# Shaping a nanobody against a DUF4258 protein

The target is a DUF4258 domain-containing protein from a Solirubrobacterales bacterium, possibly just one domain of it. Its site combines a helical patch, a proline-bearing loop and an arginine-rich stretch near the C-terminus.

Target sequence: MLTAERWGHIVDGHPELKVHREDVLRAIEAPTETTAGRGTDEEWFYLAGAGPSRWLKVVVLFERPASGRIITAFPRRRKP

Starting nanobody: EVQLVESGGGLVQAGGSLRLSCVASGIDISDNNFAWYRQPPGNERDWVAIIISEGTGYADSVKGRFTVSRDNAKNTLYLQMNSLEPEDTATYYCWDMDEEIWGQGTLVTVSS

In silico complex, binder last:
């Protein structure tokens, strides 16, 4: 689900998340909150107290049939 | 309306210094998570530096030469760039992680 190649791409754009791979997975598995993202196939996952700041946001694109790909992730200071 | 505007770019000789500014309007940026990115000509946008509530971080290629800071009274984020190299040539962008907005960029050209 989260391949080493995909993770490497995320860390390249967000090196502050390098040691937080498990937090990114937790945000998808057990989010504090989710919201619809852009368009019909994108969903945003938020996990409080995860990552290097107060909130972790993970953006996932769900293509049919029902498989999600993590597009990006980054730390937020404020609640969404 | 929230906007970020970068400035301070220009032409500088190798070994020189520049300070970039990212001025925010429409919101108080105190304690927001920010990052600086840069896009070299013909290349993808690269991460440069981050400033978050837990501290700062830098790409290995700029560590020890660049310093990120903020001035809450001026609602401004700074990137102090010292010992500039031709490889630092790029358009530099600030990104507010909490508002999820980018500035329009400021061009830095480092000549040898």
């Amino acid at each position: 689900m989260l391949t080493a190649e995909r993770w490497g791409h995320i860390v390249d754009g967000h090196p502050e998340l390098k040691v937080h791979r498990e937090d990114v997975l937790r945000a998808i598995e057990a989010p504090t909150e989710t919201t619809a993202g852009r368009g019909t196939d994108e969903e945003w996952f938020y996990l409080a107290g995860a990552g290097p700041s107060r909130w972790l946001k993970v953006v996932v694109l769900f293509e049919r049939p029902a498989s999600g790909r993590i597009i990006t992730a980054f730390p937020r200071r404020r609640k969404p | 309306e929230v906007q970020l505007v970068e400035s301070g770019g220009g032409l500088v000789q190798a070994g020189g210094s520049l300070r970039l500014s990212c001025v925010a309007s429409g919101i108080d940026i105190s304690d927001n998570n920010f990052a600086w990115y840069r896009q070299p000509p013909g290349n993808e946008r690269d991460w440069v530096a981050i400033i978050i509530s837990e501290g700062t971080g830098y790409a290995d290629s700029v560590k020890g030469r660049f310093t990120v800071s903020r001035d809450n009274a001026k609602n401004t984020l700074y990137l102090q760039m010292n010992s500039l190299e031709p490889e630092d040539t790029a358009t530099y962008y600030c990104w507010d992680m909490d508002e999820e907005i980018w500035g329009q960029g400021t061009l830095v050209t480092v000549s040898s």

Numbering runs sequentially along each chain, without an antibody numbering scheme. All structures here, and every gain, loss or tie, are computed estimates rather than measurements. Each mutant is built from and compared with the incumbent, the best design so far, and replaces it only by outperforming it.

## The binder's CDR loops

The binder's Trp95, in CDR3, rests against target His14 and Phe74. Is the Trp95Phe mutant predicted to be a poorer binder than the starting design?

Result: Yes, a poorer one. Phe95 finds no lasting contact, and binder Asp98 stops packing against target Arg78. The smaller ring probably cannot span the surface that tryptophan covers.

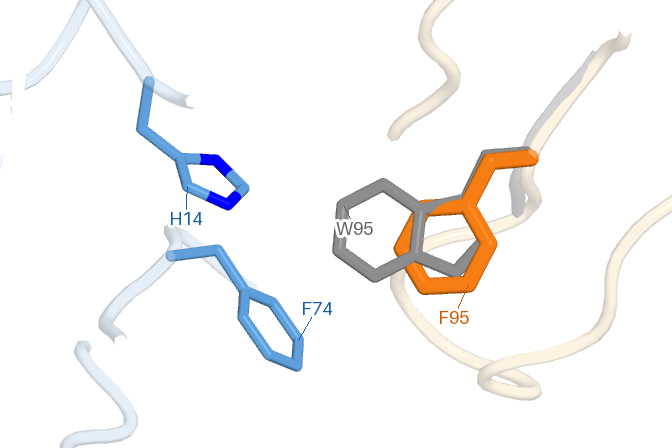
Trp95Phe beside target His14 and Phe74, with the old side chain gray, the new one orange and target residues blue. These views use one predicted model apiece and draw its polar contacts as dashes; a bond that most other predictions lack is treated as absent in the text.

Binder Ser53, in CDR2, touches target Arg77, while Glu100, in CDR3, lies against target Phe74 and forms salt bridges with Lys57 and Arg76. Does Ser53Phe with Glu100Leu give better predicted affinity?

Result: No, far poorer, and no reliable complex emerges. Losing the charge pairing at position 100 is a plausible cause, though either substitution could contribute.

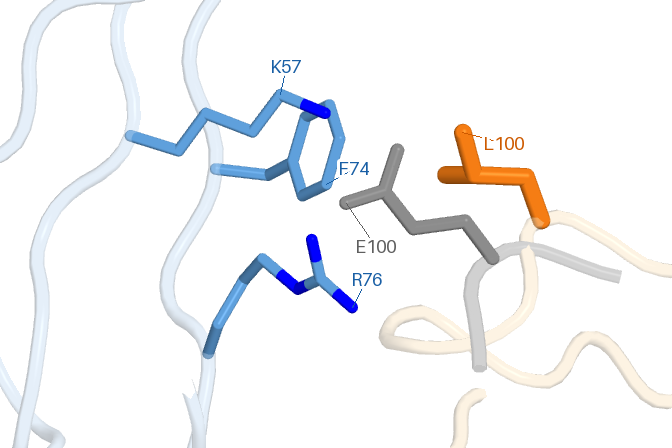
Glu100Leu with target Lys57, Phe74 and Arg76.

Binder Ile27, in CDR1, has no persistent contact with the target. What affinity change is expected for Ile27Ser?

Result: An increase, and this mutant becomes the incumbent. Ser27 makes no lasting contact either, so the contacts do not explain the gain. A small polar residue may suit the loop's shape or exposure better.

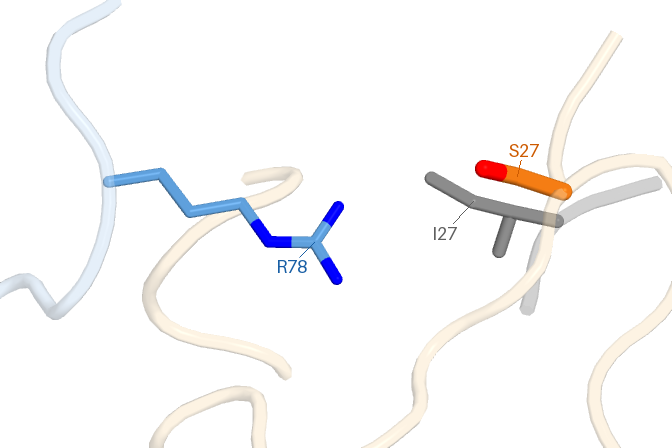
Ile27Ser with target Arg78.

In CDR1, Asp28 makes no regular contact, whereas Asn33 hydrogen-bonds to target Ser53 and the Pro75 backbone and lies against Arg76 and Arg77. Is Asp28Thr with Asn33Phe predicted to be favourable?

Result: No, strongly unfavourable, leaving the binding mode uncertain. A phenyl ring cannot reproduce the amide's hydrogen bonds, which makes Asn33Phe the likelier cause, although the pair is not separated.

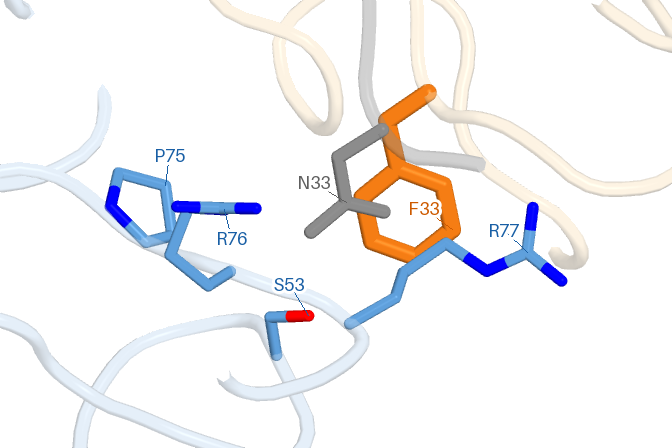
Asn33Phe with target Ser53, Pro75, Arg76 and Arg77.

## Around the target's Pro52 loop and arginines

In the incumbent, binder Ser53 only grazes target Ser53, and binder Glu54 only brushes target Pro52. True or false: Ser53Asn with Glu54Ile would boost predicted affinity.

Result: False; it goes down. Neither new residue holds a contact. Removing an acid near a positively charged surface may matter, but such faint contacts explain little.

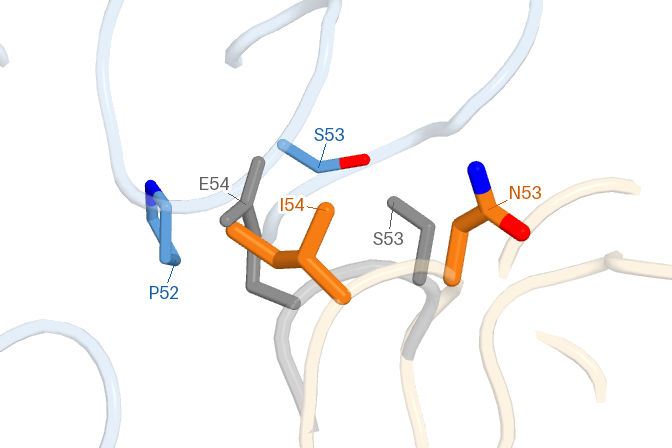
Ser53Asn and Glu54Ile with target Pro52 and Ser53.

Binder Asp31, in CDR1, sits against target Arg77. With Asp31Tyr, does the modelled binder become less sticky?

Result: Yes, less sticky. Yet Tyr31 hydrogen-bonds to target Arg54, bonds to Arg77 through its backbone, and lies against Arg77 and Arg78. Binder Asp28 gains a salt bridge to target Arg78 and CDR2 adds packing, while binder Met97 leaves target Phe74. A negative charge may be worth more here than the added contacts.

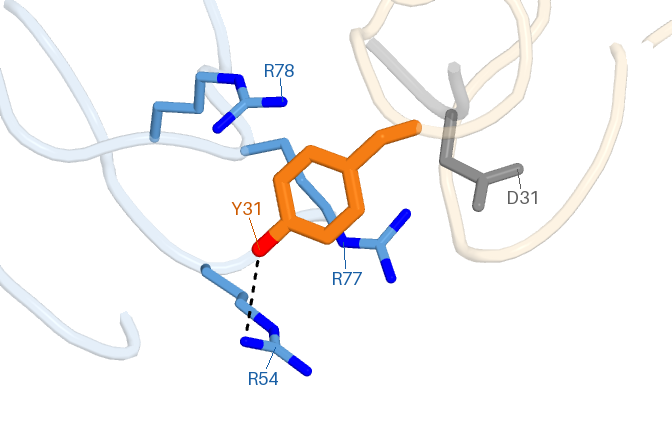
Asp31Tyr with target Arg54, Arg77 and Arg78.

In CDR2, Ile52 packs against target Pro52, and Ser53 lightly touches the target's Ser53. Is the Ile52Met, Ser53Glu mutant predicted to be a poorer binder?

Result: No, a better one, and it becomes the incumbent. Met52 reaches both target Pro52 and Pro75, while Glu53 forms salt bridges with target Arg54 and Arg77. A flexible nonpolar chain suits proline rings and a carboxylate suits arginines, so both may help, in unknown shares.

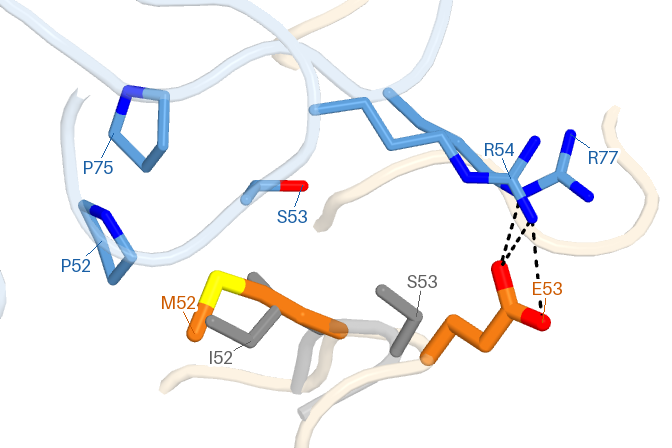
Ile52Met and Ser53Glu with target Pro52, Ser53, Arg54, Pro75 and Arg77.

Binder Asp98, in CDR3, runs along target Arg76, Arg77 and Arg78. Its backbone hydrogen-bonds to Arg76, and it also bonds to the backbone of the latter two. Does Asp98Asn give better predicted affinity?

Result: No, much poorer, with no dependable placement on the target. Asparagine is similar in size but loses the charge and swaps an accepting oxygen for a donor group, which probably suits these backbone bonds badly.

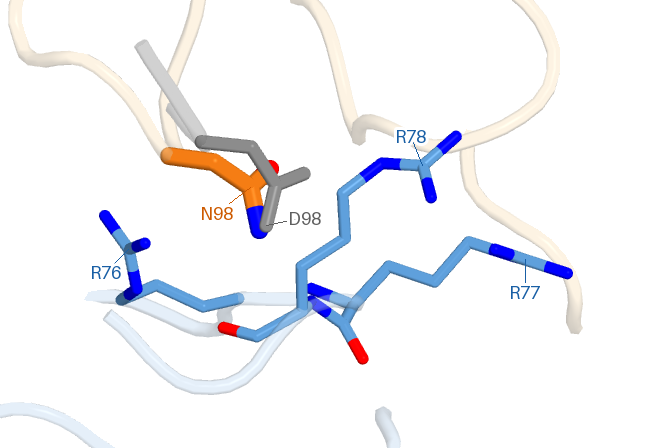
Asp98Asn overlaid on the incumbent's pose, with target Arg76, Arg77 and Arg78.

Binder Asp31 touches target Arg77, and Ile50, in CDR2, rests on target Glu16. What affinity change is expected for Asp31Val with Ile50Asn?

Result: A large decrease. Val31 only skims target Arg77 and Arg78. Asn50 hydrogen-bonds to target Glu16, but binder Trp47 loses its own bond there, and binder Asn33 loses its bond to the target's Pro75 backbone. The lost charge and disturbed bonding could both contribute.

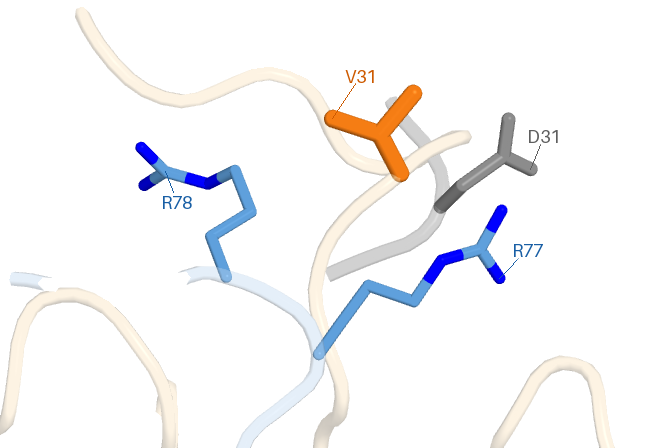
Asp31Val with target Arg77 and Arg78.

Binder Glu53 pairs with target Arg54 and Arg77, and binder Glu54 touches and hydrogen-bonds to target Ser53. Is Glu53Leu with Glu54Arg predicted to be favourable?

Result: No, highly unfavourable, and the complex cannot be modelled with confidence. Together the substitutions remove both acids and bring a positive charge toward the target's arginines, probably replacing attraction with repulsion.

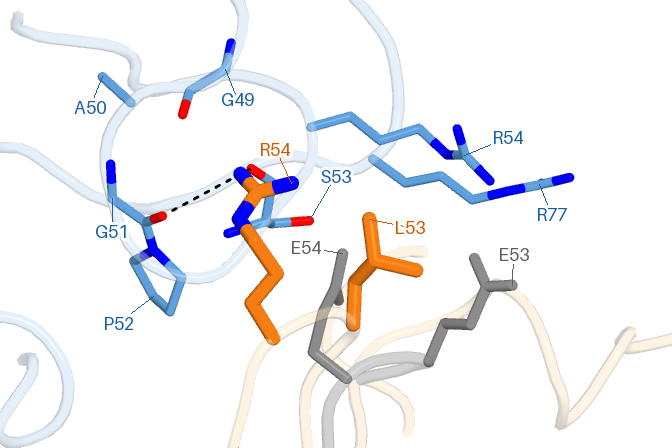
Glu53Leu and Glu54Arg with target Gly49 through Arg54, and Arg77.

## Along the target's Phe74 to Arg78 stretch

Binder Asn32, in CDR1, hydrogen-bonds to target Arg78. True or false: Asn32Ala would boost predicted affinity.

Result: False; it stays about level, and the incumbent keeps Asn32. Ala32 hardly meets target Arg77 and Arg78, but the backbones of binder Ser30 and Asp31 gain hydrogen bonds to Arg77 and Arg78, respectively. These may compensate for the missing amide.

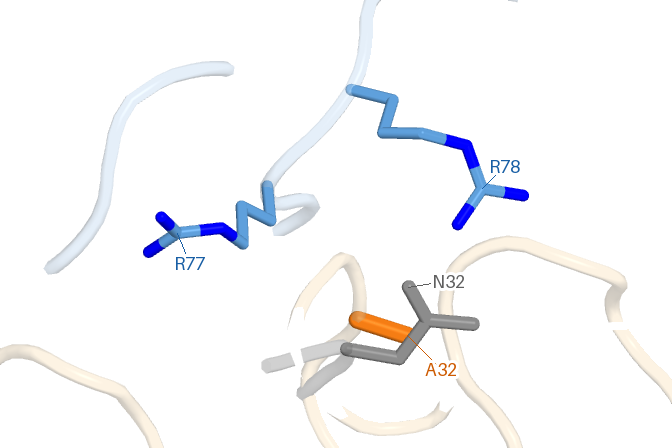
Asn32Ala with target Arg77 and Arg78.

Binder Met97, in CDR3, covers target Phe74 and Pro75, and its backbone hydrogen-bonds to target Arg76. With Met97Phe, does the modelled binder become less sticky?

Result: Yes, less sticky. Phe97 retains those contacts, but nearby binder Trp95 loses its hold on target His14 and Phe74. The rigid ring probably crowds the tryptophan, where methionine can bend to share the space.

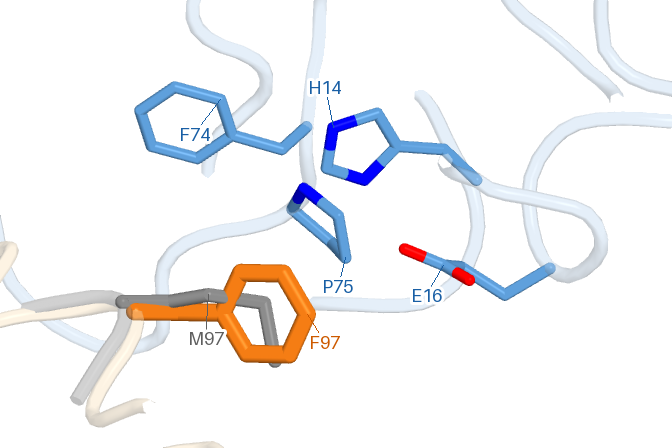
Met97Phe with target His14, Glu16, Phe74 and Pro75.

Binder Asn33 hydrogen-bonds to target Ser53 and the Pro75 backbone while touching Arg77. Is the Asn33Thr mutant predicted to be a poorer binder?

Result: Yes, much poorer, with no trustworthy bound arrangement. Threonine is polar, but its shorter, branched side chain probably cannot bridge the same partners. This fits the earlier loss with the Phe33-containing mutant.

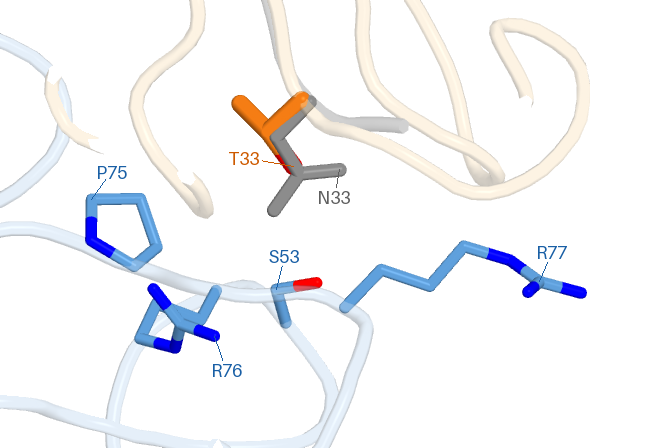
Asn33Thr overlaid on the incumbent's pose, with target Ser53, Pro75, Arg76 and Arg77.

Binder Asn32 still offers its hydrogen bond to target Arg78. Does Asn32Val give better predicted affinity?

Result: No, poorer. Val32 merely packs against target Arg78, and binder Asp31 shifts from Arg77 to Arg78. Since alanine is tolerated, the lost bond alone seems insufficient; valine's branching may hinder the backbone adjustment that alanine allows.

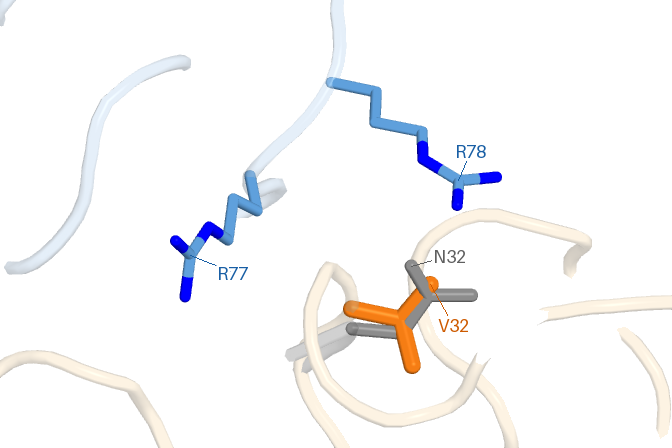
Asn32Val with target Arg77 and Arg78.

## Where CDR2 and CDR3 meet the target

Binder Met52 lies across target Pro52 and Pro75, and binder Asp98 packs and hydrogen-bonds along target Arg76 to Arg78. What affinity change is expected for Met52Glu with Asp98Glu?

Result: A large decrease, with no convincing binding geometry. Glu52 would put charge against nonpolar rings, and Glu98 may overshoot the backbone that aspartate reaches. Either could be responsible.

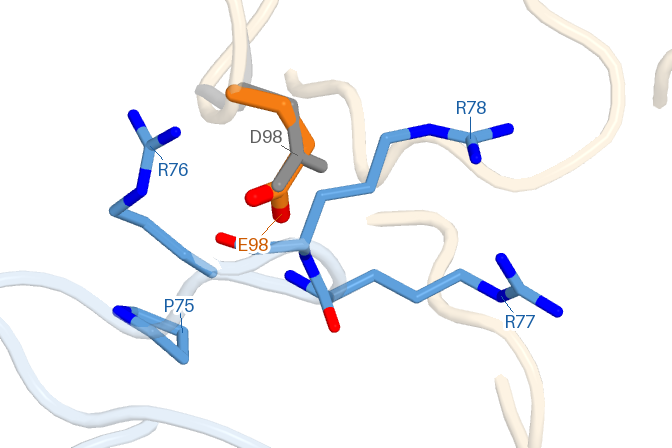
Asp98Glu overlaid on the incumbent's pose, with target Pro75, Arg76, Arg77 and Arg78.

Beside Met52 and its proline contacts, binder Glu53 forms salt bridges with target Arg54 and Arg77. Is Met52Gly with Glu53Ile predicted to be favourable?

Result: No, very unfavourable, and the binder's placement becomes unreliable. Glycine has no side chain to pack and isoleucine has no charge to pair, so the mutant probably gives up both CDR2 anchors.

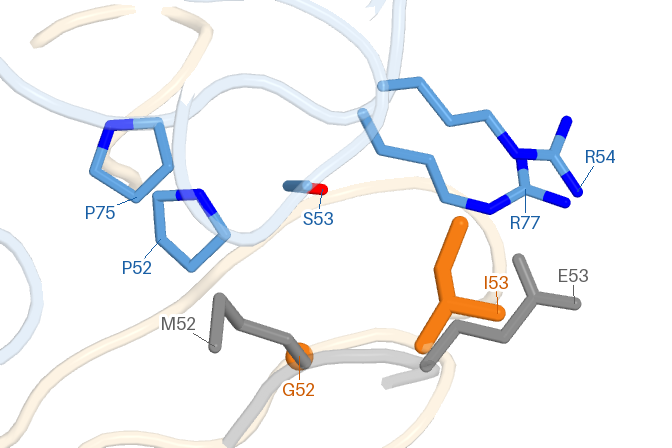
Met52Gly and Glu53Ile overlaid on the incumbent's pose, with target Pro52, Ser53, Arg54, Pro75 and Arg77.

Binder Met52 spans target Pro52 and Pro75. True or false: Met52Thr alone would boost predicted affinity.

Result: False; it falls sharply. Thr52 just brushes target Pro52, and binder Glu54 loses its contact with target Ser53. Because binder Glu53 is retained, position 52 matters in its own right, apparently through nonpolar reach.

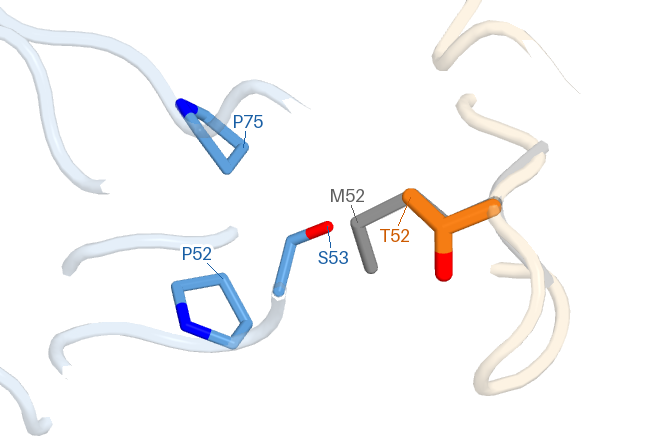
Met52Thr with target Pro52, Ser53 and Pro75.

Binder Glu100 lies against target Lys57 and Phe74 and forms salt bridges with Lys57 and Arg76. With Glu100Thr, does the modelled binder become less sticky?

Result: Yes, less sticky. Thr100 scarcely reaches those residues, probably lacking both the length and the charge. The loss is milder than for the double mutant containing Leu100.

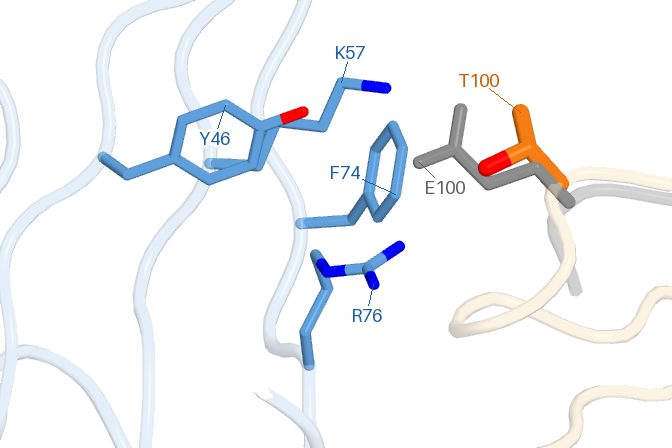
Glu100Thr with target Tyr46, Lys57, Phe74 and Arg76.

## What the target wants

The best design carries Ile27Ser, Ile52Met and Ser53Glu. It is predicted to bind better than the starting nanobody, with a confidently modelled interface.

Final sequence: EVQLVESGGGLVQAGGSLRLSCVASGSDISDNNFAWYRQPPGNERDWVAIIMEEGTGYADSVKGRFTVSRDNAKNTLYLQMNSLEPEDTATYYCWDMDEEIWGQGTLVTVSS

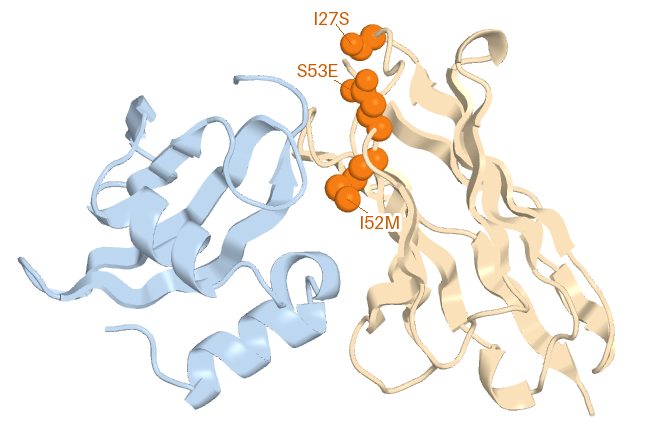
The final complex, with the target pale blue, the binder pale orange and side chains that differ from the start as orange spheres.

The predictions favour acids facing the target's basic residues: binder Asp31 by Arg77, Glu53 by Arg54 and Arg77, and Glu100 by Lys57 and Arg76. Support for Glu53, and for its neighbour Glu54, comes only from paired substitutions. Binder Asp98 and Asn33 appear especially exacting, probably because they hydrogen-bond to the target's backbone.

For packing, the predictions favour a broad ring at binder position 95 against target His14 and Phe74, flexible methionine at 97 beside it, and a long nonpolar chain at 52 across target Pro52 and Pro75. Binder Tyr37, Trp47 and Ile50 meet the target's helical patch, though none is tested alone. Serine is preferred to isoleucine at binder position 27, and position 32 accepts asparagine or alanine.

The models argue against removing these acids, altering Asn33, shrinking positions 52 or 95, and placing valine at 32 or phenylalanine at 97. Extra contacts alone do not ensure better predicted binding.